Client: My target is a glutaredoxin domain-containing protein from Saccharomycetaceae. The site spans its Cys-Pro-Tyr segment and nearby helices and loops.

Target: MVSQETINRVKEMINEKEIFIASKTYCPYCFSTIKTLFEELKVPKSKALVLQLNEMDDGADIQEALFEINGQKTVPNIYINGKHIGGNSQLQDLKESGELDDLLEPIME

Starting nanobody: QWQLVESGGGLVQAGGSLRLSCTASGFTDDIDLSGWYRQTAGNEREWVAFIDYNGFTYYADSVKGRFTISRDNAKNTVYLQMNSLKPEDTAVYYCAADGFRRNRLSWGQGTPVTVSS

Folding the sequences together gives this model.
């Protein structure tokens, strides 16, 4: 059972920076998200908080809190400007439609 | 308590097929990610294919179109169907999985696959 304190902390982290990503270092879907945002689209890393849950003592609690907040159990779990995007497939859909470029425009400096 | 057991490896001619199985037991939470890595002598393990809790699959470029990962949740078993095998696919294949509470990969003992020309 995840605590309300953990849920509140995760809500704060979601809004700490323009982009929030919950990730695991061995997850290929997470590699794809990170590559798309930071290598292909050149989003400054300083604009993002990326949590590698498998390297954090409370990583499992954070993942459970995200499920409570937005209904998504899996990684990557992505927010842009405080809005829940979903996982890698939703991010790639936004990229393919051109919407991701629009969403990222104010973040790009 | 947490065990992953691979089976299905062996010797096969180039162009042939093998089906690997990985059965999980002793898990106390739902599996989040599961899949396959492979390792050749003197190299690090490389990921091959993954399937997530929702059934989304992801493949390394070197195996796309030839390998298919699937899962039978009732048996806690993940399969890797390997078609059009090449000598370059020769490796020890390792099953790997994590859970939502146990977010570290657990590993099987490995099953050797040899693809001869």
């Amino acid at each position: 059972m995840v605590s309300q304190e953990t849920i509140n902390r995760v809500k704060e982290m979601i809004n700490e920076k323009e982009i929030f990503i919950a990730s695991k270092t061995y997850c290929p879907y997470c590699f794809s998200t990170i590559k798309t945002l930071f290598e292909e689209l050149k989003v400054p890393k300083s604009k993002a908080l990326v949590l590698q849950l498998n390297e954090m003592d409370d990583g499992a609690d954070i993942q459970e809190a995200l499920f409570e907040i937005n209904g998504q159990k899996t990684v990557p779990n992505i927010y842009i400007n405080g809005k829940h995007i979903g996982g890698n497939s939703q991010l790639q859909d936004l990229k393919e439609s051109g919407e991701l470029d629009d969403l990222l425009e104010p973040i790009m400096e | 308590q947490w065990q992953l057991v691979e089976s299905g490896g062996g010797l096969v001619q180039a162009g042939g097929s093998l089906r690997l199985s990985c059965t999980a037991s002793g898990f106390t939470d739902d599996i989040d990610l599961s899949g396959w890595y492979r390792q050749t002598a003197g190299n690090e393990r490389e990921w091959v294919a993954f399937i997530d809790y929702n059934g989304f699959t992801y493949y390394a470029d070197s195996v796309k179109g030839r390998f298919t990962i699937s899962r039978d949740n009732a048996k806690n078993t993940v399969y890797l169907q390997m078609n059009s095998l090449k000598p370059e696919d020769t490796a020890v294949y390792y099953c790997a999985a994590d859970g939502f509470r146990r977010n570290r990969l657990s590993w099987g003992q490995g099953t050797p696959v040899t693809v001869s020309s």

Consultant: All structures and binding effects here are computed predictions, not measurements. Numbering runs sequentially along each chain, without an antibody scheme. Each round edits the best binder so far, the parent sequence.

Client: Round one is p.Leu33Met + p.Tyr58Ile + p.Arg101Leu. In CDR1, Leu33 touches target Tyr26, Cys27 and Tyr29; in CDR2, Tyr58 touches target Pro28 and Tyr29; in CDR3, Arg101 contacts target Ala60 and salt-bridges Asp61 and Glu64. Harmful or helpful?

Consultant: Helpful, by prediction, so this becomes the parent sequence. Met33 adds target Pro28, Ile58 keeps its partners, and Leu101 lies against target Ala60, Gln63 and Glu64. No single edit can take the credit.

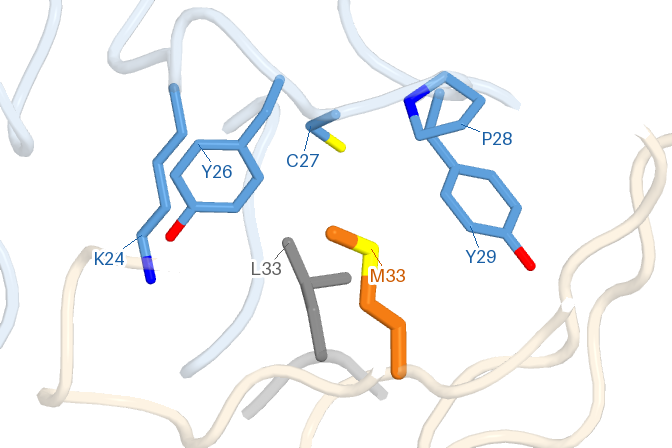
p.Leu33Met beside target Lys24 and Tyr26 to Tyr29, with the old side chain gray, the new orange and the target blue. Each close-up shows one of several predicted models, with close polar atoms joined by dashes; the text follows the consensus of the predictions, so the two can differ.

Client: Sort p.Met33Tyr + p.Phe100Met + p.Leu101Ser: stronger, weaker or unchanged? Besides the Met33 and Leu101 contacts just described, Phe100 touches target Lys73 and makes backbone hydrogen bonds to Lys24 and Gln63.

Consultant: Much weaker, as modelled. Tyr33 loses target Tyr26, Met100 loses those hydrogen bonds, and Ser101 has only a backbone bond to target Gln63. Any could contribute.

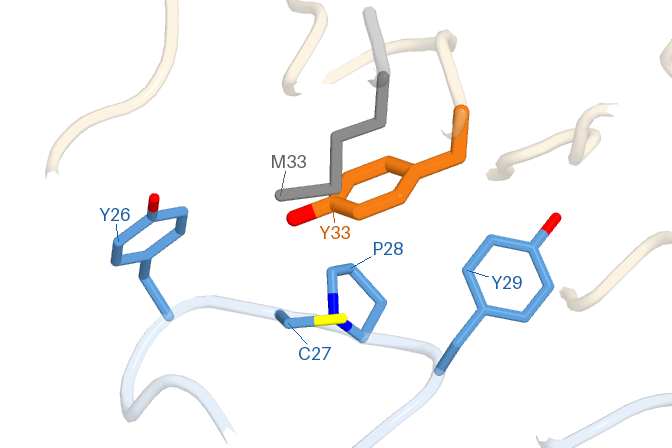
p.Met33Tyr beside target Tyr26 to Tyr29.

Client: Does p.Met33Tyr alone raise, lower or preserve binding? Methionine spans target Tyr26 to Tyr29.

Consultant: It lowers predicted binding. Contact with target Tyr26 again disappears at this position, perhaps because a rigid ring fits less well than a flexible chain.

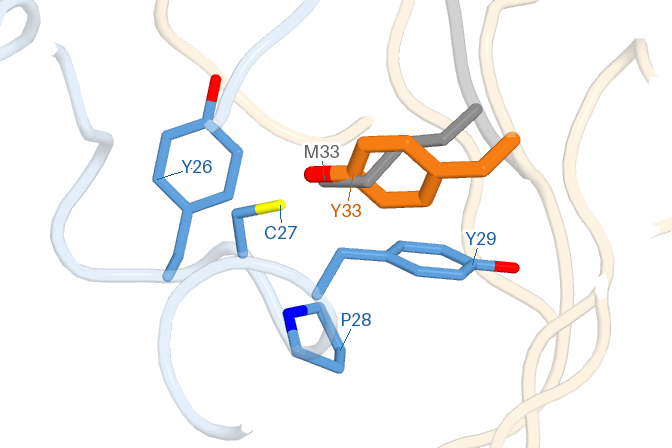
p.Met33Tyr with target Tyr26, Cys27, Pro28 and Tyr29.

Client: Should I prioritize p.Phe50Leu? This CDR2 ring rests on target Pro28 and Tyr29.

Consultant: No, expected binding falls. Leucine keeps both partners, but binder Met33 loses target Pro28, and binder Tyr37 loses its hydrogen bond to target Tyr26. The ring may support its neighbours.

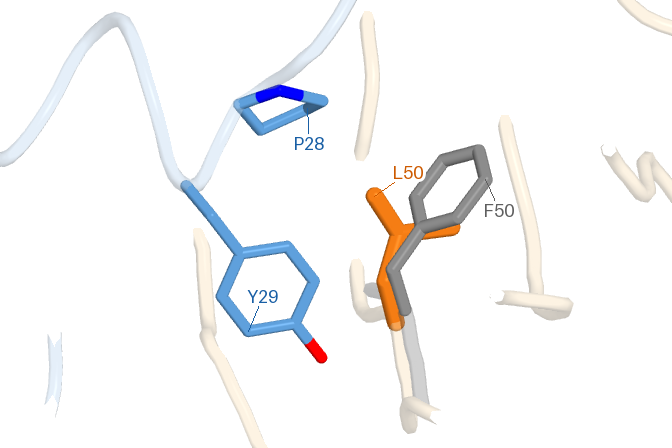
p.Phe50Leu beside target Pro28 and Tyr29.

Client: Does p.Asp32Glu + p.Met33Tyr + p.Ile58Tyr weaken binding? Asp32 grazes target Lys24 and Thr74; the others both cover target Pro28 and Tyr29.

Consultant: Yes, greatly, the prediction says. No reliable pose emerges, so contacts cannot explain it, though Tyr33 is already unfavorable alone.

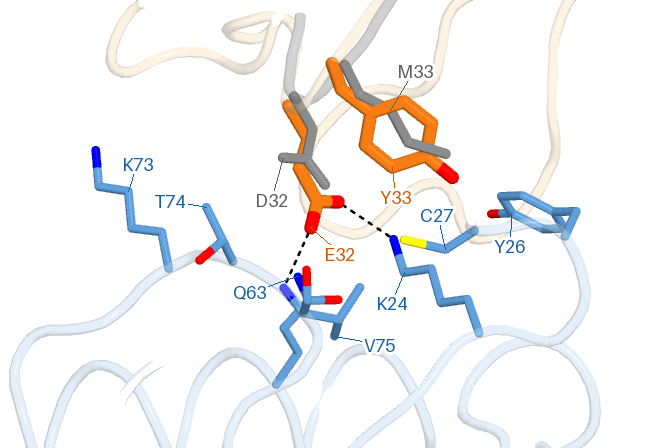
p.Asp32Glu + p.Met33Tyr near target Lys24, Tyr26, Gln63 and Thr74.

Client: Is p.Met33Trp harmful or helpful, where methionine covers target Tyr26 to Tyr29?

Consultant: Very harmful, as computed. Tryptophan reaches the same residues, but binder CDR3 contacts rearrange, suggesting that its bulk is hard to accommodate.

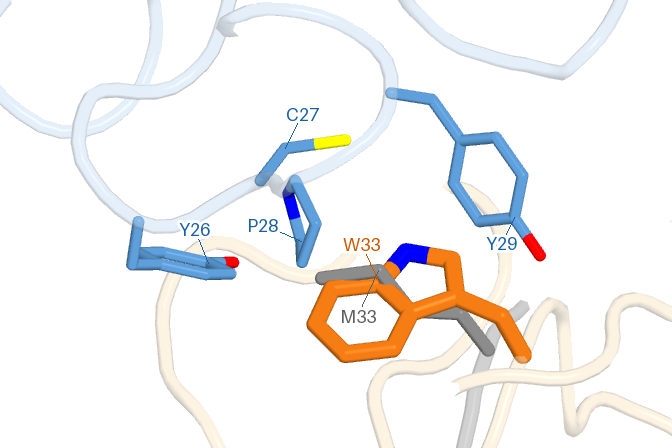
p.Met33Trp beside target Tyr26 to Tyr29.

Client: How would you sort p.Phe50His + p.Ile58Thr + p.Gly99Arg? Phe50 and Ile58 meet target Pro28 and Tyr29; Gly99 brushes target Lys24.

Consultant: As a far weaker predicted binder, with no dependable pose. Making two hydrophobic contacts polar may hurt, but so may the arginine.

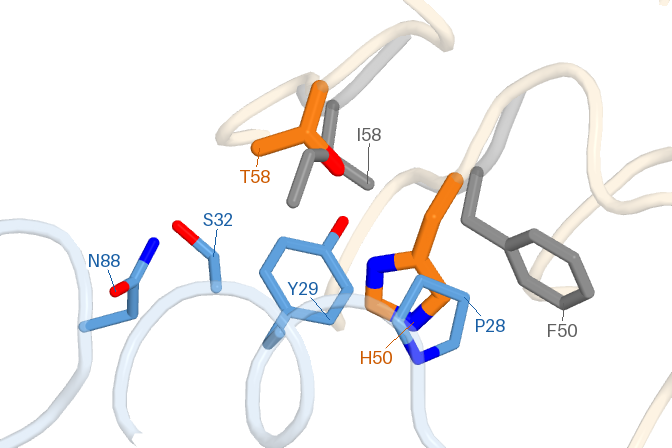
p.Phe50His + p.Ile58Thr overlaid on the parent pose, near target Pro28, Tyr29, Ser32 and Asn88.

Client: Does p.Asp32Phe + p.Phe56Ser + p.Leu105Lys raise, lower or preserve binding? Asp32 makes little contact, Phe56 meets target Tyr29 and Ser89, and Leu105 leans on target Tyr26.

Consultant: It sharply lowers modelled binding. The binder's placement is uncertain, so lost packing is only a guess.

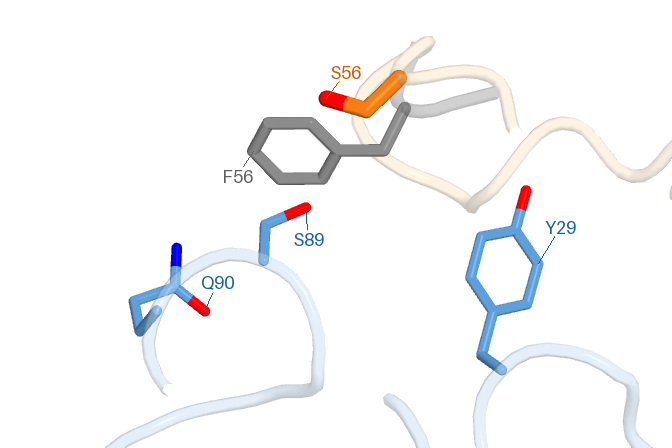
p.Phe56Ser overlaid on the parent pose, near target Tyr29, Ser89 and Gln90.

Client: Should I prioritize p.Phe56His? This CDR2 residue touches target Ser89 and has a backbone hydrogen bond to Tyr29.

Consultant: Yes, predicted binding rises, and this becomes the parent sequence. Both contacts persist, and binder Asp61 gains a salt bridge to target Lys35. A smaller, polar ring may suit the serine better.

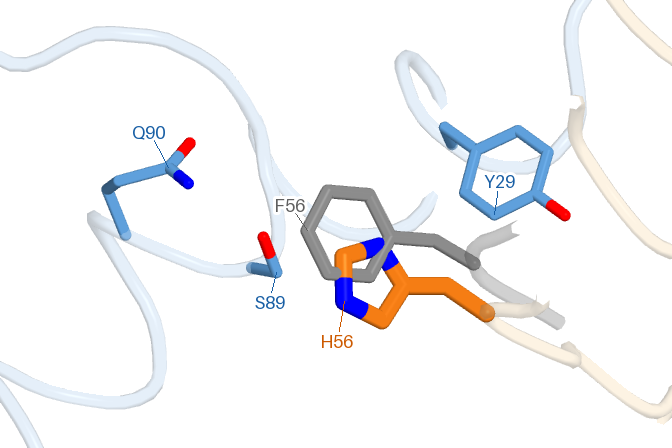
p.Phe56His beside target Tyr29, Ser89 and Gln90.

Client: Does p.Leu101Arg make a weaker binder? Leucine now touches only target Gln63.

Consultant: No, computed binding is about unchanged, and leucine stays. Arginine trades that packing for a salt bridge to target Glu64, apparently an even exchange.

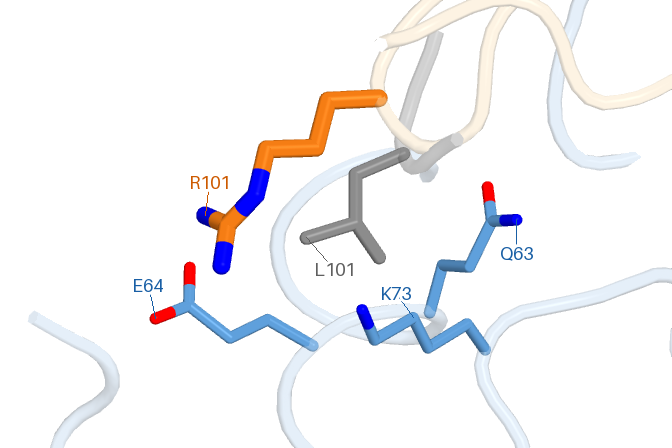
p.Leu101Arg beside target Gln63, Glu64 and Lys73.

Client: Is p.Phe50Tyr, in the ring against target Pro28 and Tyr29, harmful or helpful?

Consultant: Severely harmful, by prediction. The ring still packs, but the backbone bond to target Tyr29 goes, and binder Met33 loses target Pro28. There may be no room for the hydroxyl.

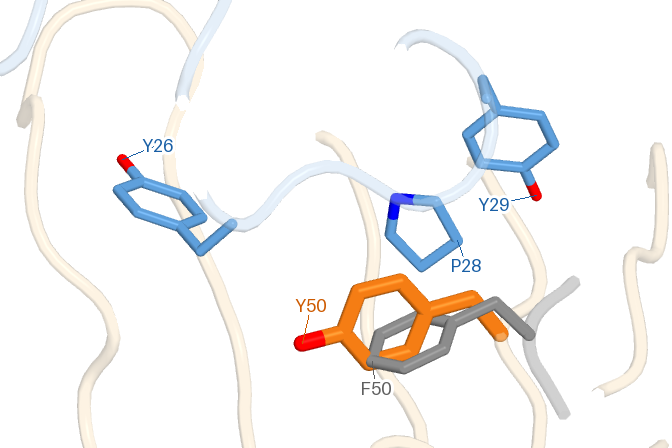
p.Phe50Tyr beside target Tyr26, Pro28 and Tyr29.

Client: Stronger, weaker or unchanged for p.Gly99Pro + p.Phe100Ile + p.Asn103Arg? Gly99 skims target Lys24, Phe100 meets target Lys73 and Thr74, and Asn103 touches target Asn54.

Consultant: Weaker, as modelled, although Arg103 gains a salt bridge to target Asp57. Ile100 loses target Thr74, and proline may constrain CDR3, but their effects cannot be separated.

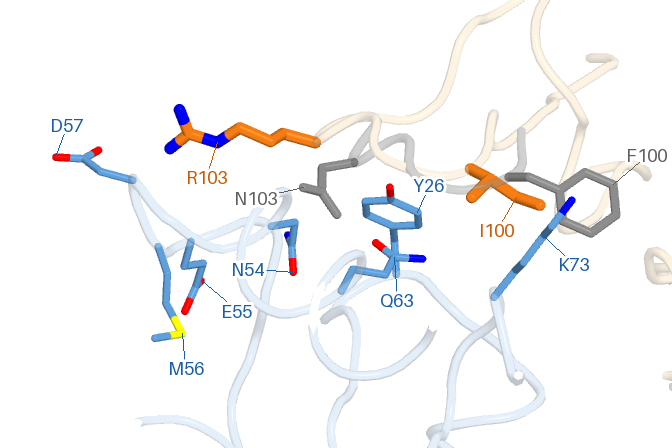
p.Phe100Ile + p.Asn103Arg near target Asn54, Asp57, Gln63 and Lys73.

Client: Does p.Leu101His, at the contact with target Gln63, raise, lower or preserve binding?

Consultant: It roughly preserves predicted binding; the parent sequence stays. Histidine makes no lasting contact, so this side chain probably contributes little.

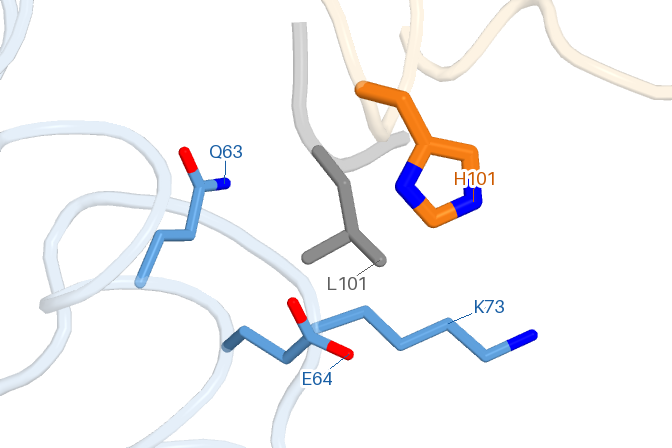
p.Leu101His beside target Gln63, Glu64 and Lys73.

Client: Is p.Met33Ala worth prioritizing? Methionine still lies along target Tyr26 to Tyr29.

Consultant: No, expected binding falls. Alanine scarcely reaches target Tyr29, and binder Asp98 loses its salt bridge to target Lys24. So short a side chain probably leaves a gap.

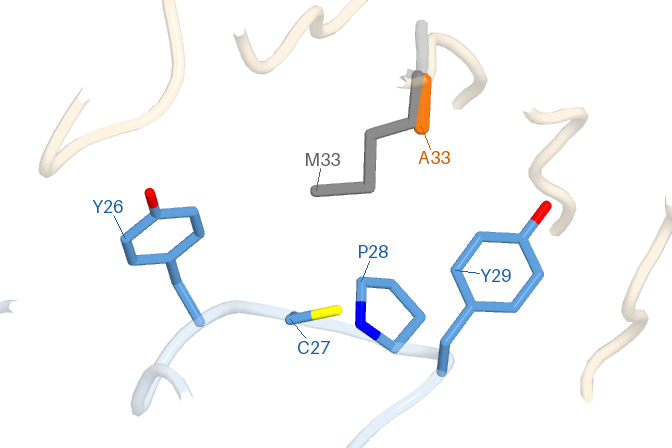
p.Met33Ala beside target Tyr26 to Tyr29.

Client: Does p.Asp52Tyr weaken binding? This CDR2 aspartate meets target Tyr29 through packing and a backbone hydrogen bond.

Consultant: Yes, predicted binding is far weaker. Crowding is plausible, but there is no trustworthy pose to confirm it.

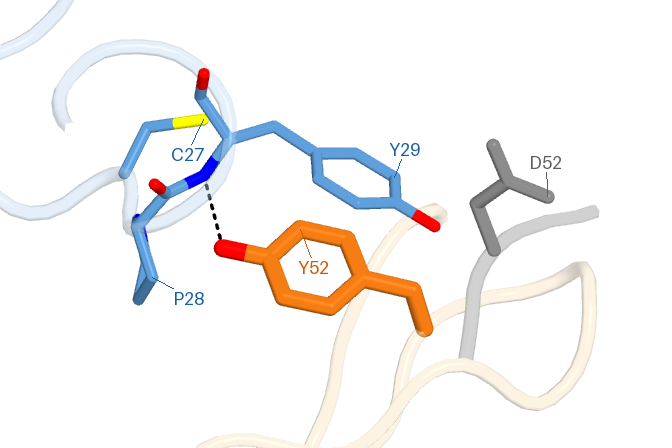
p.Asp52Tyr beside target Cys27, Pro28 and Tyr29.

Client: Is p.Arg104Glu harmful or helpful? This CDR3 arginine has a backbone hydrogen bond to target Tyr26.

Consultant: Helpful, as computed, and it joins the parent sequence. That bond remains, binder Gly99 gains a backbone bond to target Lys24, and binder Phe100 gains target Gln63 while leaving Thr74. The charge reversal may resettle the loop, since glutamate adds no contact itself.

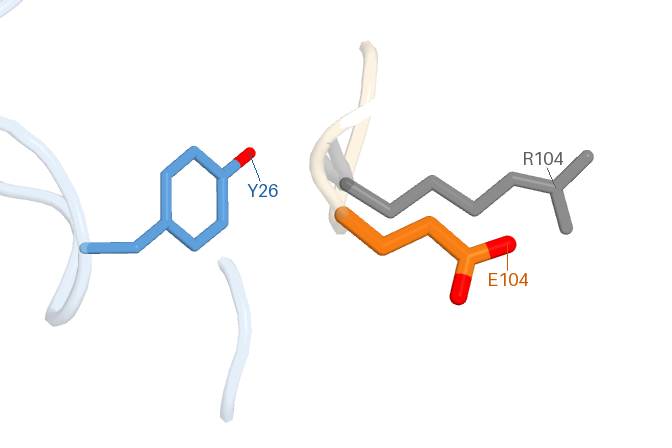
p.Arg104Glu beside target Tyr26.

Client: Sort p.Asp98Glu for me. Aspartate salt-bridges target Lys24, and both touches and hydrogen-bonds target Tyr26.

Consultant: A weaker predicted binder. Glutamate keeps those interactions, but the contacts just gained by binder Gly99 and Phe100 vanish. Its extra length may displace CDR3.

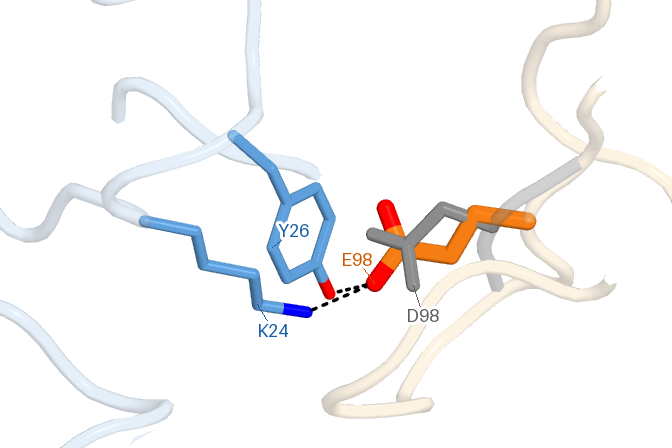
p.Asp98Glu beside target Lys24 and Tyr26.

Client: Does p.Ile58Gln raise, lower or preserve binding? Isoleucine sits against target Pro28 and Tyr29.

Consultant: It lowers modelled binding. Glutamine touches both, but a polar amide probably suits those rings less well.

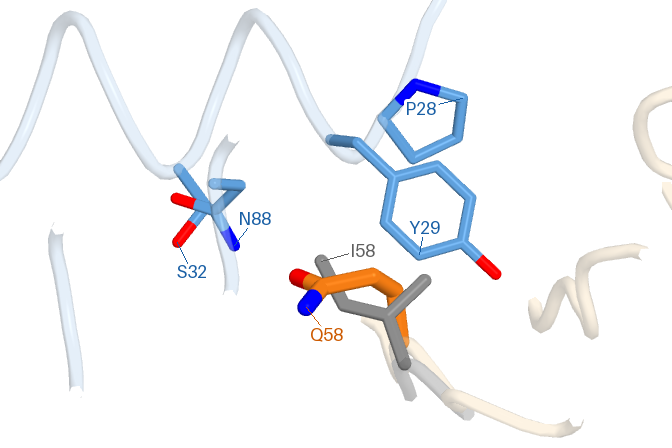
p.Ile58Gln near target Pro28, Tyr29, Ser32 and Asn88.

Client: Should I prioritize p.Phe100Leu? The ring now contacts target Gln63, Glu64, Phe67 and Lys73.

Consultant: No, computed binding falls. Leucine retains only target Lys73, and seems too small to span this patch.

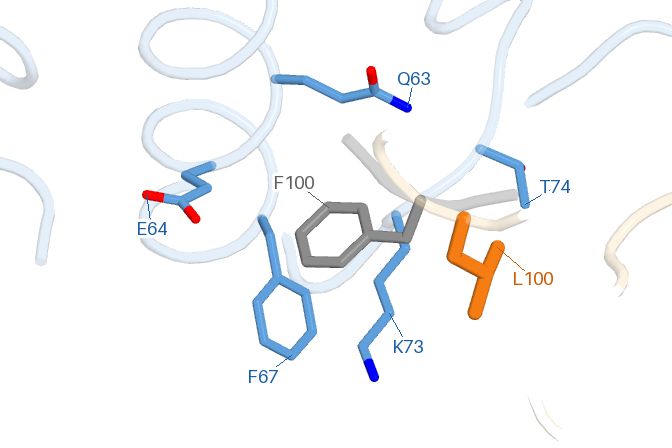
p.Phe100Leu near target Gln63, Glu64, Phe67 and Lys73.

Client: Which design comes out best?

Consultant: The one carrying p.Leu33Met + p.Phe56His + p.Tyr58Ile + p.Arg101Leu + p.Arg104Glu. It is predicted to bind far better than the start, with a confidently modelled interface.

Its sequence: QWQLVESGGGLVQAGGSLRLSCTASGFTDDIDMSGWYRQTAGNEREWVAFIDYNGHTIYADSVKGRFTISRDNAKNTVYLQMNSLKPEDTAVYYCAADGFLRNELSWGQGTPVTVSS

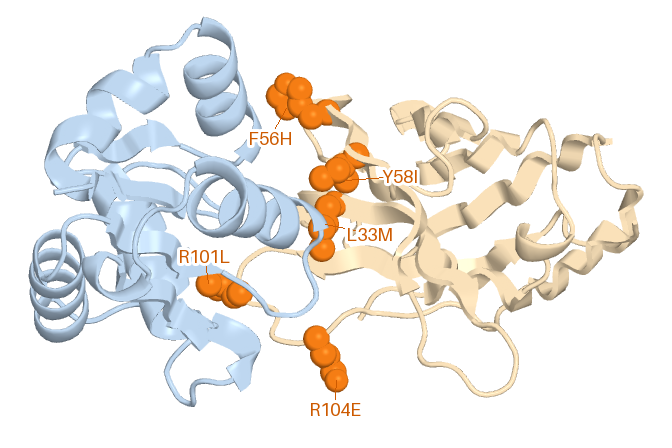
The final complex, with the target pale blue, the binder pale orange and changed side chains as orange spheres.

Client: What does this target want from a binder?

Consultant: The predictions favor closely fitted, mostly hydrophobic packing over target Tyr26 to Tyr29: flexible Met33, aromatic Phe50 and nonpolar Ile58, bordered by small Asp52 and polar His56. In binder CDR3, they favor short, acidic Asp98 against target Lys24 and Tyr26, a broad Phe100 ring reaching target Phe67 and Lys73, and glutamate over arginine at 104. Binder position 101 accepts leucine, arginine or histidine.

They disfavor aromatics or alanine at binder position 33, leucine or tyrosine at 50, tyrosine at 52, glutamine at 58, a longer acid at 98 and leucine at 100. An added salt bridge does not ensure better predicted binding.